Variants of an antibody Fv against a DUF4304 domain-containing protein

Target, a DUF4304 domain-containing protein from the Parcubacteria group: MTFRINNLNYNLTELVRRLGYRPIGYTPQNELNCVRPLGGDYPRFHIYLKEDPRIITFNIHLDQKKPSYEGTAAHAGDYESDAVKQEVEWLKKVIYESA

Starting Fv, with heavy (HC) and light (LC) chains each numbered sequentially: VH: QVQLVQSGAEVKKPGSSVKVSCKASGGSFDNSEFSWVRQAPGQGLEYLGWINPMYGQTKYNEKFKGRVTITADKSTSTAYMELSSLRSEDTAVYYCAREIYPDDPSKPSEEYWGQGTMVTVSS VL: DVVMTQSPLSLPVTLGQPASISCRSSQSLVNILGFSFLYWFQQRPGQSPRRLIYKASNRDSGVPDRFSGSGSGTDFTLKISRVEAEDVGVYYCMQRRHNPFTFGQGTKLEIK

Co-folded model of the target and the binder:
């Protein structure tokens, strides 16, 4: 699921930490890659941030379980569940209330 | 196809206000941001500020804060820039620009510019 | 404000020859993701500005491949490999990393 916020000149690492997410690296497309586990290592929310001058684009899904092998498609990703939709609404609320 | 059409040229007295419109057609208005840039005759470009119409949030160049107001009307797909307390140094062509973010986040944004609106401030 | 300094301010070029425009920023334009928020614009005589290059080195759709951008951090270059008559106009660099966004002074490209 994708959503966008205004870029108010955020420090991206600080922003995601305030949202309860841990940076784990960058994608080959130079997106900030972050996770928020929901108890154990899985399930976890997984977000990617793309920064533009006036917009930050979030791409979010829920990883249900660990990928079984490198190069195998991760079928545990969930983009449209009620959990993902609720997380998006919560993220928007926290970001705009603390702006 | 995306188009930005601005309101016509204006001649104003010092101390008055001007409001320039920028009507957008094509593309998603919700995934758009509108910027205002001016160019004094024979001179370079100067950034005034921007608006995200979906959230109504604005960012101004502090040089113009207090005199510039940027608004948008989603129902008419129109952005506005109002400059108050006009001075002769405000004589310029005023451009709107629109950045559209595609639904596919892996694709780059697209940027479009209006034709410009000449504002002349003279006594 | 971030000062953007272009060089040269006037650039007479022979048709078919290369052209190069320098842009220097008073502050770094790189973000933590490694992108430099540096943009190049062309303004042909009597026309609105047109974005040519985004994030230092990426050509916009419909921009001829004779245009290229390079650089990172504070020092950037726009190159035209073979200047054509339609390339006449003023070229601006612009930073979008620090508020307010700021432009260079412009470089007027002319055919000599």

All structures and binding effects here were predicted by computation, and none was measured.

The first variant was LC F37H, in CDR-L1, where the phenylalanine lay against target E51, D52 and P53. Computationally, it bound far less favorably than the parent sequence, which was retained. No reliable pose emerged, suggesting that this patch needed a more hydrophobic ring than histidine.

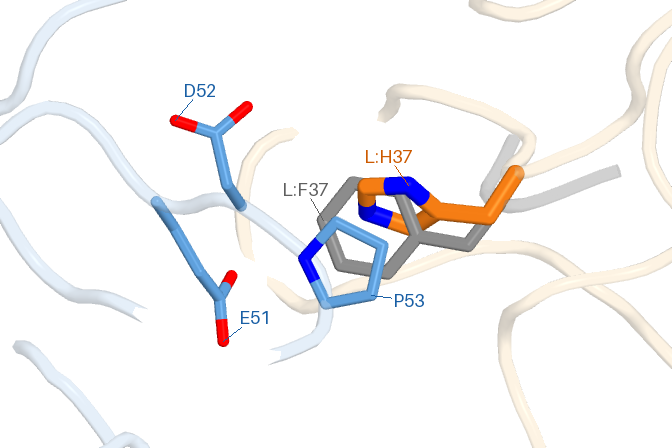
LC F37H beside target E51, D52 and P53, with the old side chain gray, the new one orange and target residues blue. Here and below, any dashes link polar atoms that lie close in one sampled model; the text follows the consensus of the predictions, so the two can differ.

HC Y101I replaced a CDR-H3 tyrosine that rested on target R4, D52 and I55. The mutation was predicted to render the Fv far less potent at binding, and it was dropped. The complex could not be modelled with confidence. A short, branched side chain probably could not cover the same surface as the ring.

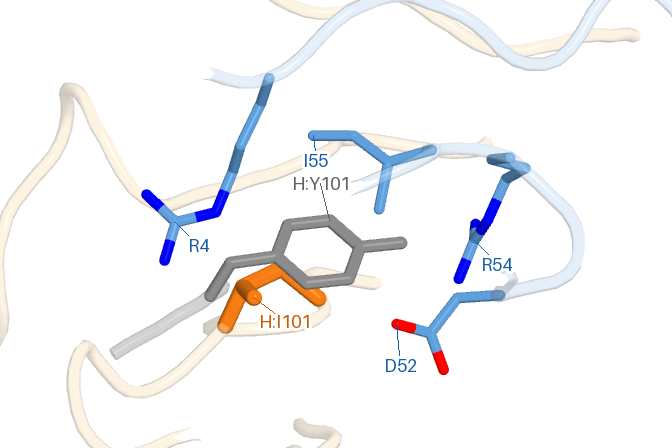
HC Y101I with target R4, D52, R54 and I55.

HC E33V changed a CDR-H1 glutamate that touched target R54 and I55 and formed a salt bridge with that arginine. My reading of the prediction was that it strengthened binding, and this variant became the parent sequence. Valine kept both packing contacts without the salt bridge. With HC E99 already paired to target R54, burying a second carboxylate may have cost more than it returned.

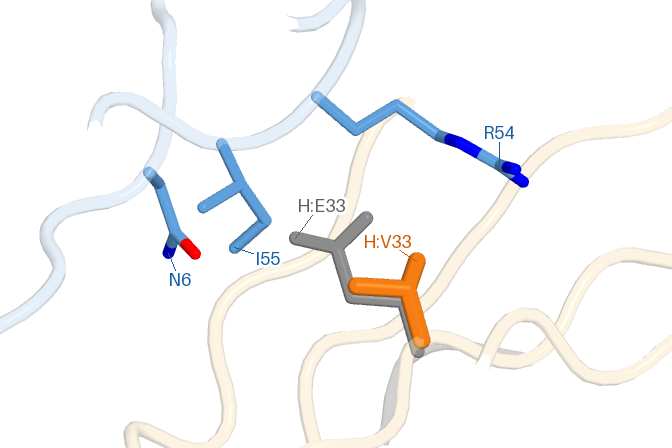
HC E33V with target N6, R54 and I55.

LC F35T/R96M altered a CDR-L1 phenylalanine lying on target N30 and a CDR-L3 arginine that touched target P53, close to the like charge of R54. The model suggested higher affinity than before, so both mutations were carried forward. LC T35 hydrogen-bonded to target N30, and LC M96 packed against target P53 and R54. LC R97 gained a salt bridge to target E51, while LC I32 left target L12. Relief of charge repulsion was a plausible contributor, though neither mutation was tested alone.

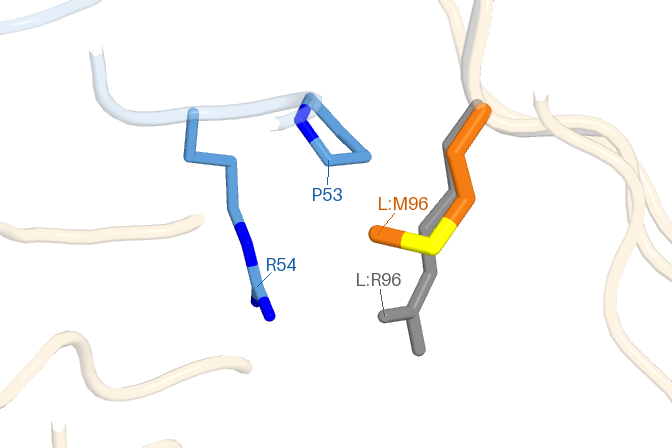
LC R96M with target P53 and R54.

Next came HC P105L with LC L33V. The CDR-H3 proline touched target T2 and made a backbone hydrogen bond to K50, while the CDR-L1 leucine sat among target L12, Y26, N30, E31 and L32. Binding held steady, per model, and the parent sequence stayed. HC L105 kept target T2 but lost the hydrogen bond, and LC V33 no longer reached target L12 or E31. HC E111 gained a salt bridge to target R54, and LC K55 came near the like charge of target K50. Gains and losses may have balanced.

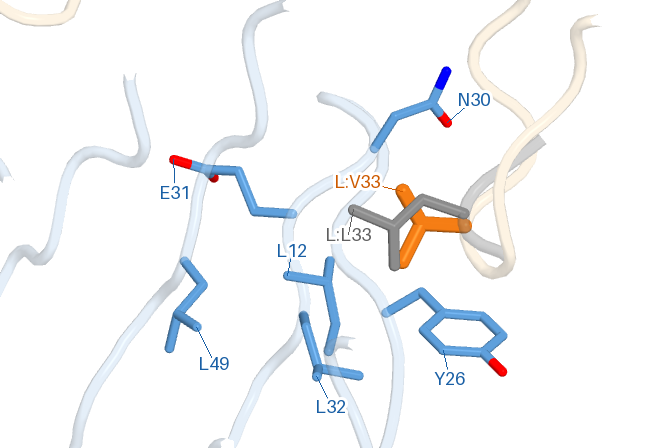
LC L33V with target L12, Y26, N30, E31, L32 and L49.

HC Q57G with LC Y39I replaced a CDR-H2 glutamine that packed against and hydrogen-bonded to target N6, and a CDR-L1 tyrosine touching target P53. Together they yielded a binder computed to be equivalent to the parent sequence, and were not kept. Glycine only grazed target N6, isoleucine made no lasting contact, and LC K55 lost its hydrogen bond to the target E51 backbone. These contacts appeared dispensable.

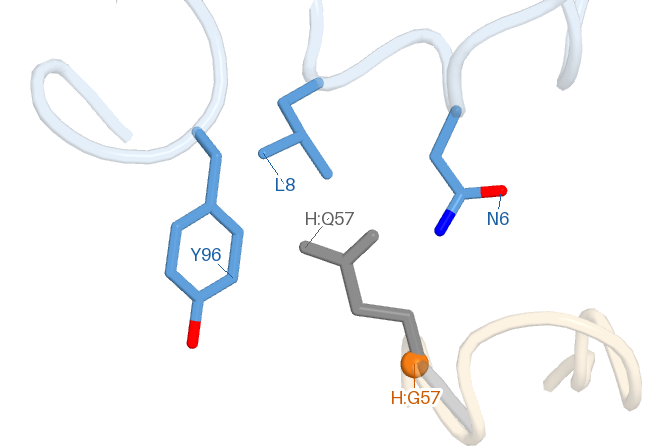
HC Q57G with target N6, L8 and Y96.

HC N31Y with LC M96Y changed a CDR-H1 asparagine that just brushed target R4 and the methionine on target P53 and R54. Computationally, this variant compared unfavorably with the parent sequence and was set aside. Both tyrosines made the same contacts as their predecessors, leaving the decline unexplained.

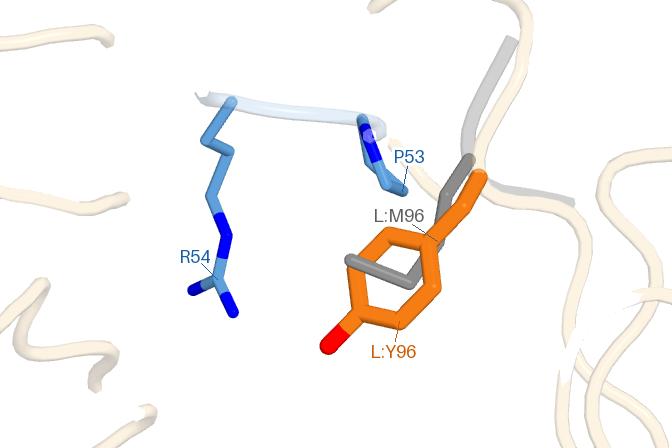
LC M96Y with target P53 and R54.

HC N52I replaced a CDR-H2 asparagine that lay against target N6 and hydrogen-bonded to it. It was predicted to render the Fv more potent at binding and joined the parent sequence. Isoleucine packed against target R54 and I55 instead. HC Y55 traded target Y96 for I5, and LC Y39 eased away from target P53. More nonpolar cover around target R54 and I55 likely outweighed the lost hydrogen bond.

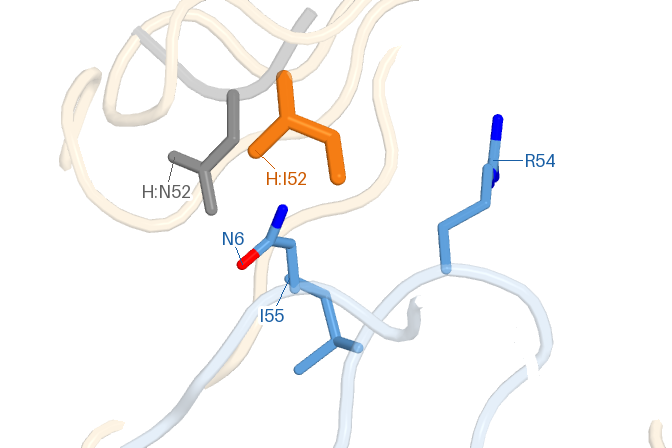
HC N52I with target N6, R54 and I55.

HC T58A with LC M96E changed a CDR-H2 threonine without a persistent target contact and the methionine, by now resting only on target P53. My guess from the model was that the pair weakened binding, so it was dropped. Alanine stayed off the target, while glutamate kept target P53 and added a salt bridge to R54. Several nearby contacts formed, but HC I52, HC Q57 and LC F37 lost packing with target R54, N6 and D52, respectively. The buried charge may have disturbed its neighbors, although its effect was not isolated.

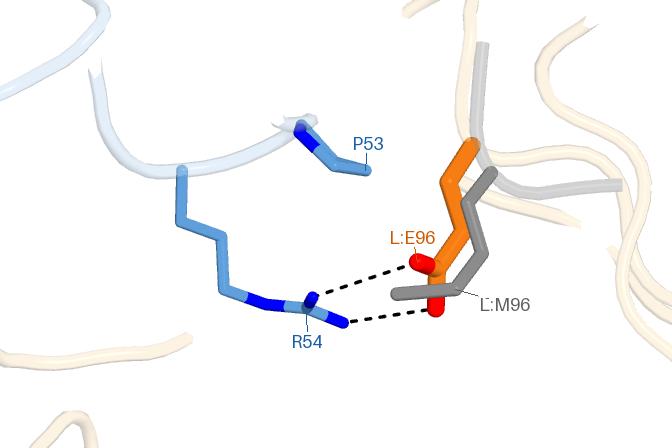
LC M96E with target P53 and R54.

LC N31D altered a CDR-L1 asparagine that hydrogen-bonded to target E51. The model suggested that it left affinity lower than before, and the parent sequence stood. Aspartate still touched target E51 but made no hydrogen bond. Replacing a donor with a negative charge beside another acid was the likely cause.

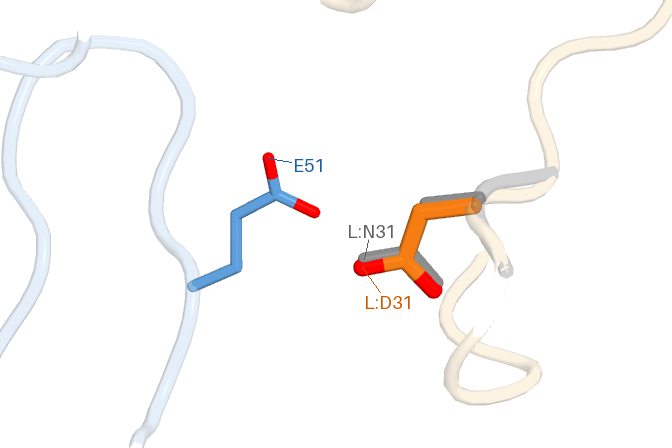
LC N31D with target E51.

Tried HC Q57W, at the CDR-H2 glutamine that touched and hydrogen-bonded to target N6. Binding dropped, per model, and glutamine was retained. Tryptophan packed against target N6 without the hydrogen bond, while HC Y55 lost its packing with target I5 and N6, and HC P105 left target N59. Since glycine had been tolerated here in a double mutant, disruptive bulk seemed a better explanation than the missing bond.

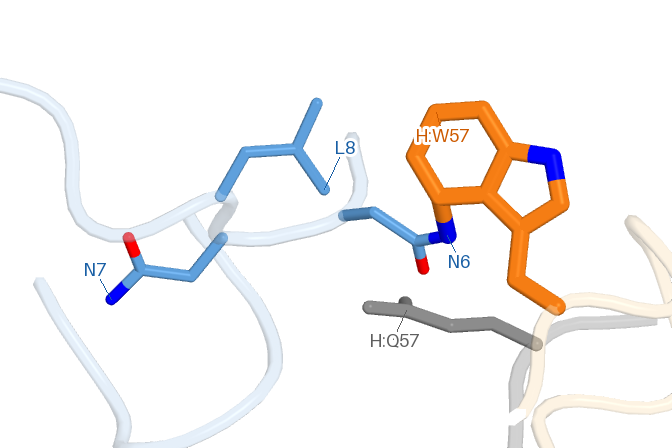
HC Q57W with target N6, N7 and L8.

LC F37K/Y39E put charges at two CDR-L1 positions, the phenylalanine on target E51, D52 and P53 and the tyrosine that skimmed target P53. Applied to the parent sequence, the pair yielded a far looser predicted binder and was discarded. No dependable pose was available to inspect. Loss of the phenylalanine could have been enough, given the result for LC F37H.

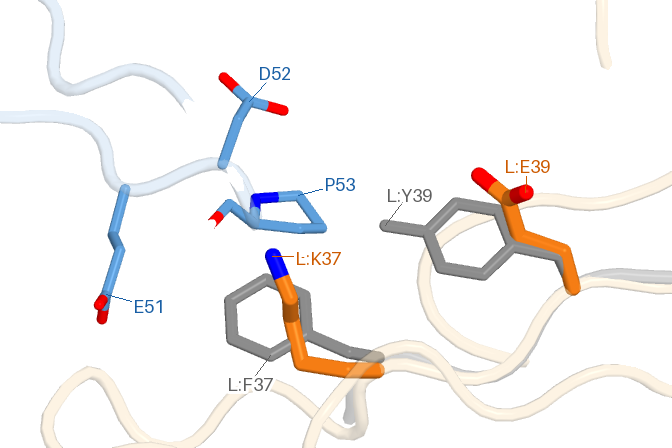
LC F37K/Y39E laid onto the pose of the parent sequence, with target E51, D52 and P53.

LC F101Y added a hydroxyl to a CDR-L3 ring lying against target R54. Computationally, the variant bound comparably to the parent sequence, which was kept. Tyrosine preserved that contact, although HC P105 lost target N59. The shared ring probably did the work in either residue.

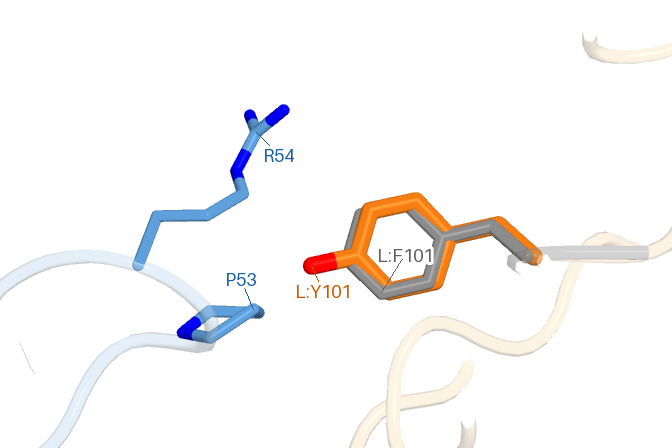
LC F101Y with target P53 and R54.

HC V33E/Q57K changed the CDR-H1 valine on target R54 and I55 and the CDR-H2 glutamine bonded to target N6. The pair was expected from modelling to render the Fv less potent at binding and was not adopted. Glutamate regained its salt bridge to target R54, but neither it nor HC I52 packed against target I55. Lysine touched target N6 without a hydrogen bond. This fitted the earlier preference for HC V33, though the lysine may have contributed.

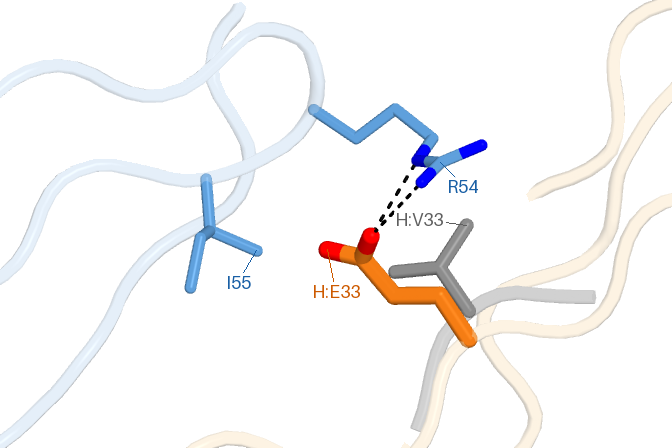
HC V33E with target R54 and I55.

LC G34H added a side chain at a CDR-L1 glycine that scarcely reached target N30. I took the prediction to mean that binding was unchanged, and the parent sequence remained. Histidine made the same marginal contact, and HC P105 again lost target N59. The position was probably too peripheral to matter much.

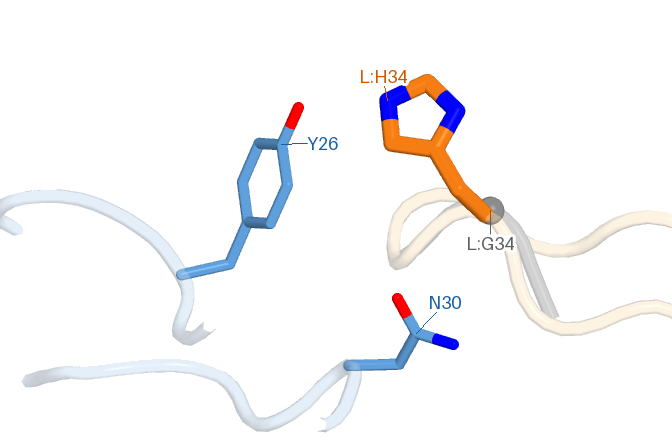
LC G34H with target Y26 and N30.

The best design carried HC E33V/N52I and LC F35T/R96M. Its interface was modelled confidently, and its predicted binding was far better than that of the starting Fv.

Final sequence: VH: QVQLVQSGAEVKKPGSSVKVSCKASGGSFDNSVFSWVRQAPGQGLEYLGWIIPMYGQTKYNEKFKGRVTITADKSTSTAYMELSSLRSEDTAVYYCAREIYPDDPSKPSEEYWGQGTMVTVSS VL: DVVMTQSPLSLPVTLGQPASISCRSSQSLVNILGTSFLYWFQQRPGQSPRRLIYKASNRDSGVPDRFSGSGSGTDFTLKISRVEAEDVGVYYCMQMRHNPFTFGQGTKLEIK

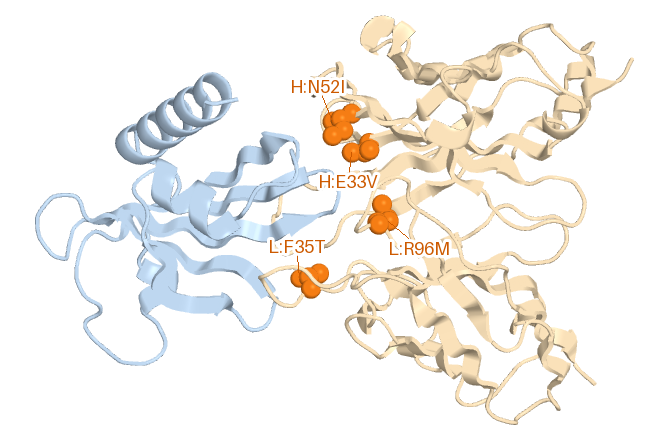
The whole final complex, with the target pale blue, the binder pale orange and the side chains that differ from the start as orange spheres.

Overall, the predictions favored a binder that enclosed target E51 through I55. The aromatic rings of LC F37 and HC Y101 appeared to carry much of the interface, and either phenylalanine or tyrosine served at LC 101. Around target P53, R54 and I55, aliphatic side chains were favored at HC 33 and HC 52 and, on evidence from paired mutations, methionine at LC 96. Target R54 kept polar partners in HC S35, HC Y47 and HC E99, and target E51 was better matched by a neutral hydrogen-bond donor at LC 31 than by an acid. The predictions argued against removing either key ring, placing like charges beside target E51 or R54, trading nonpolar packing for extra salt bridges to that arginine, or putting a bulky ring at HC 57.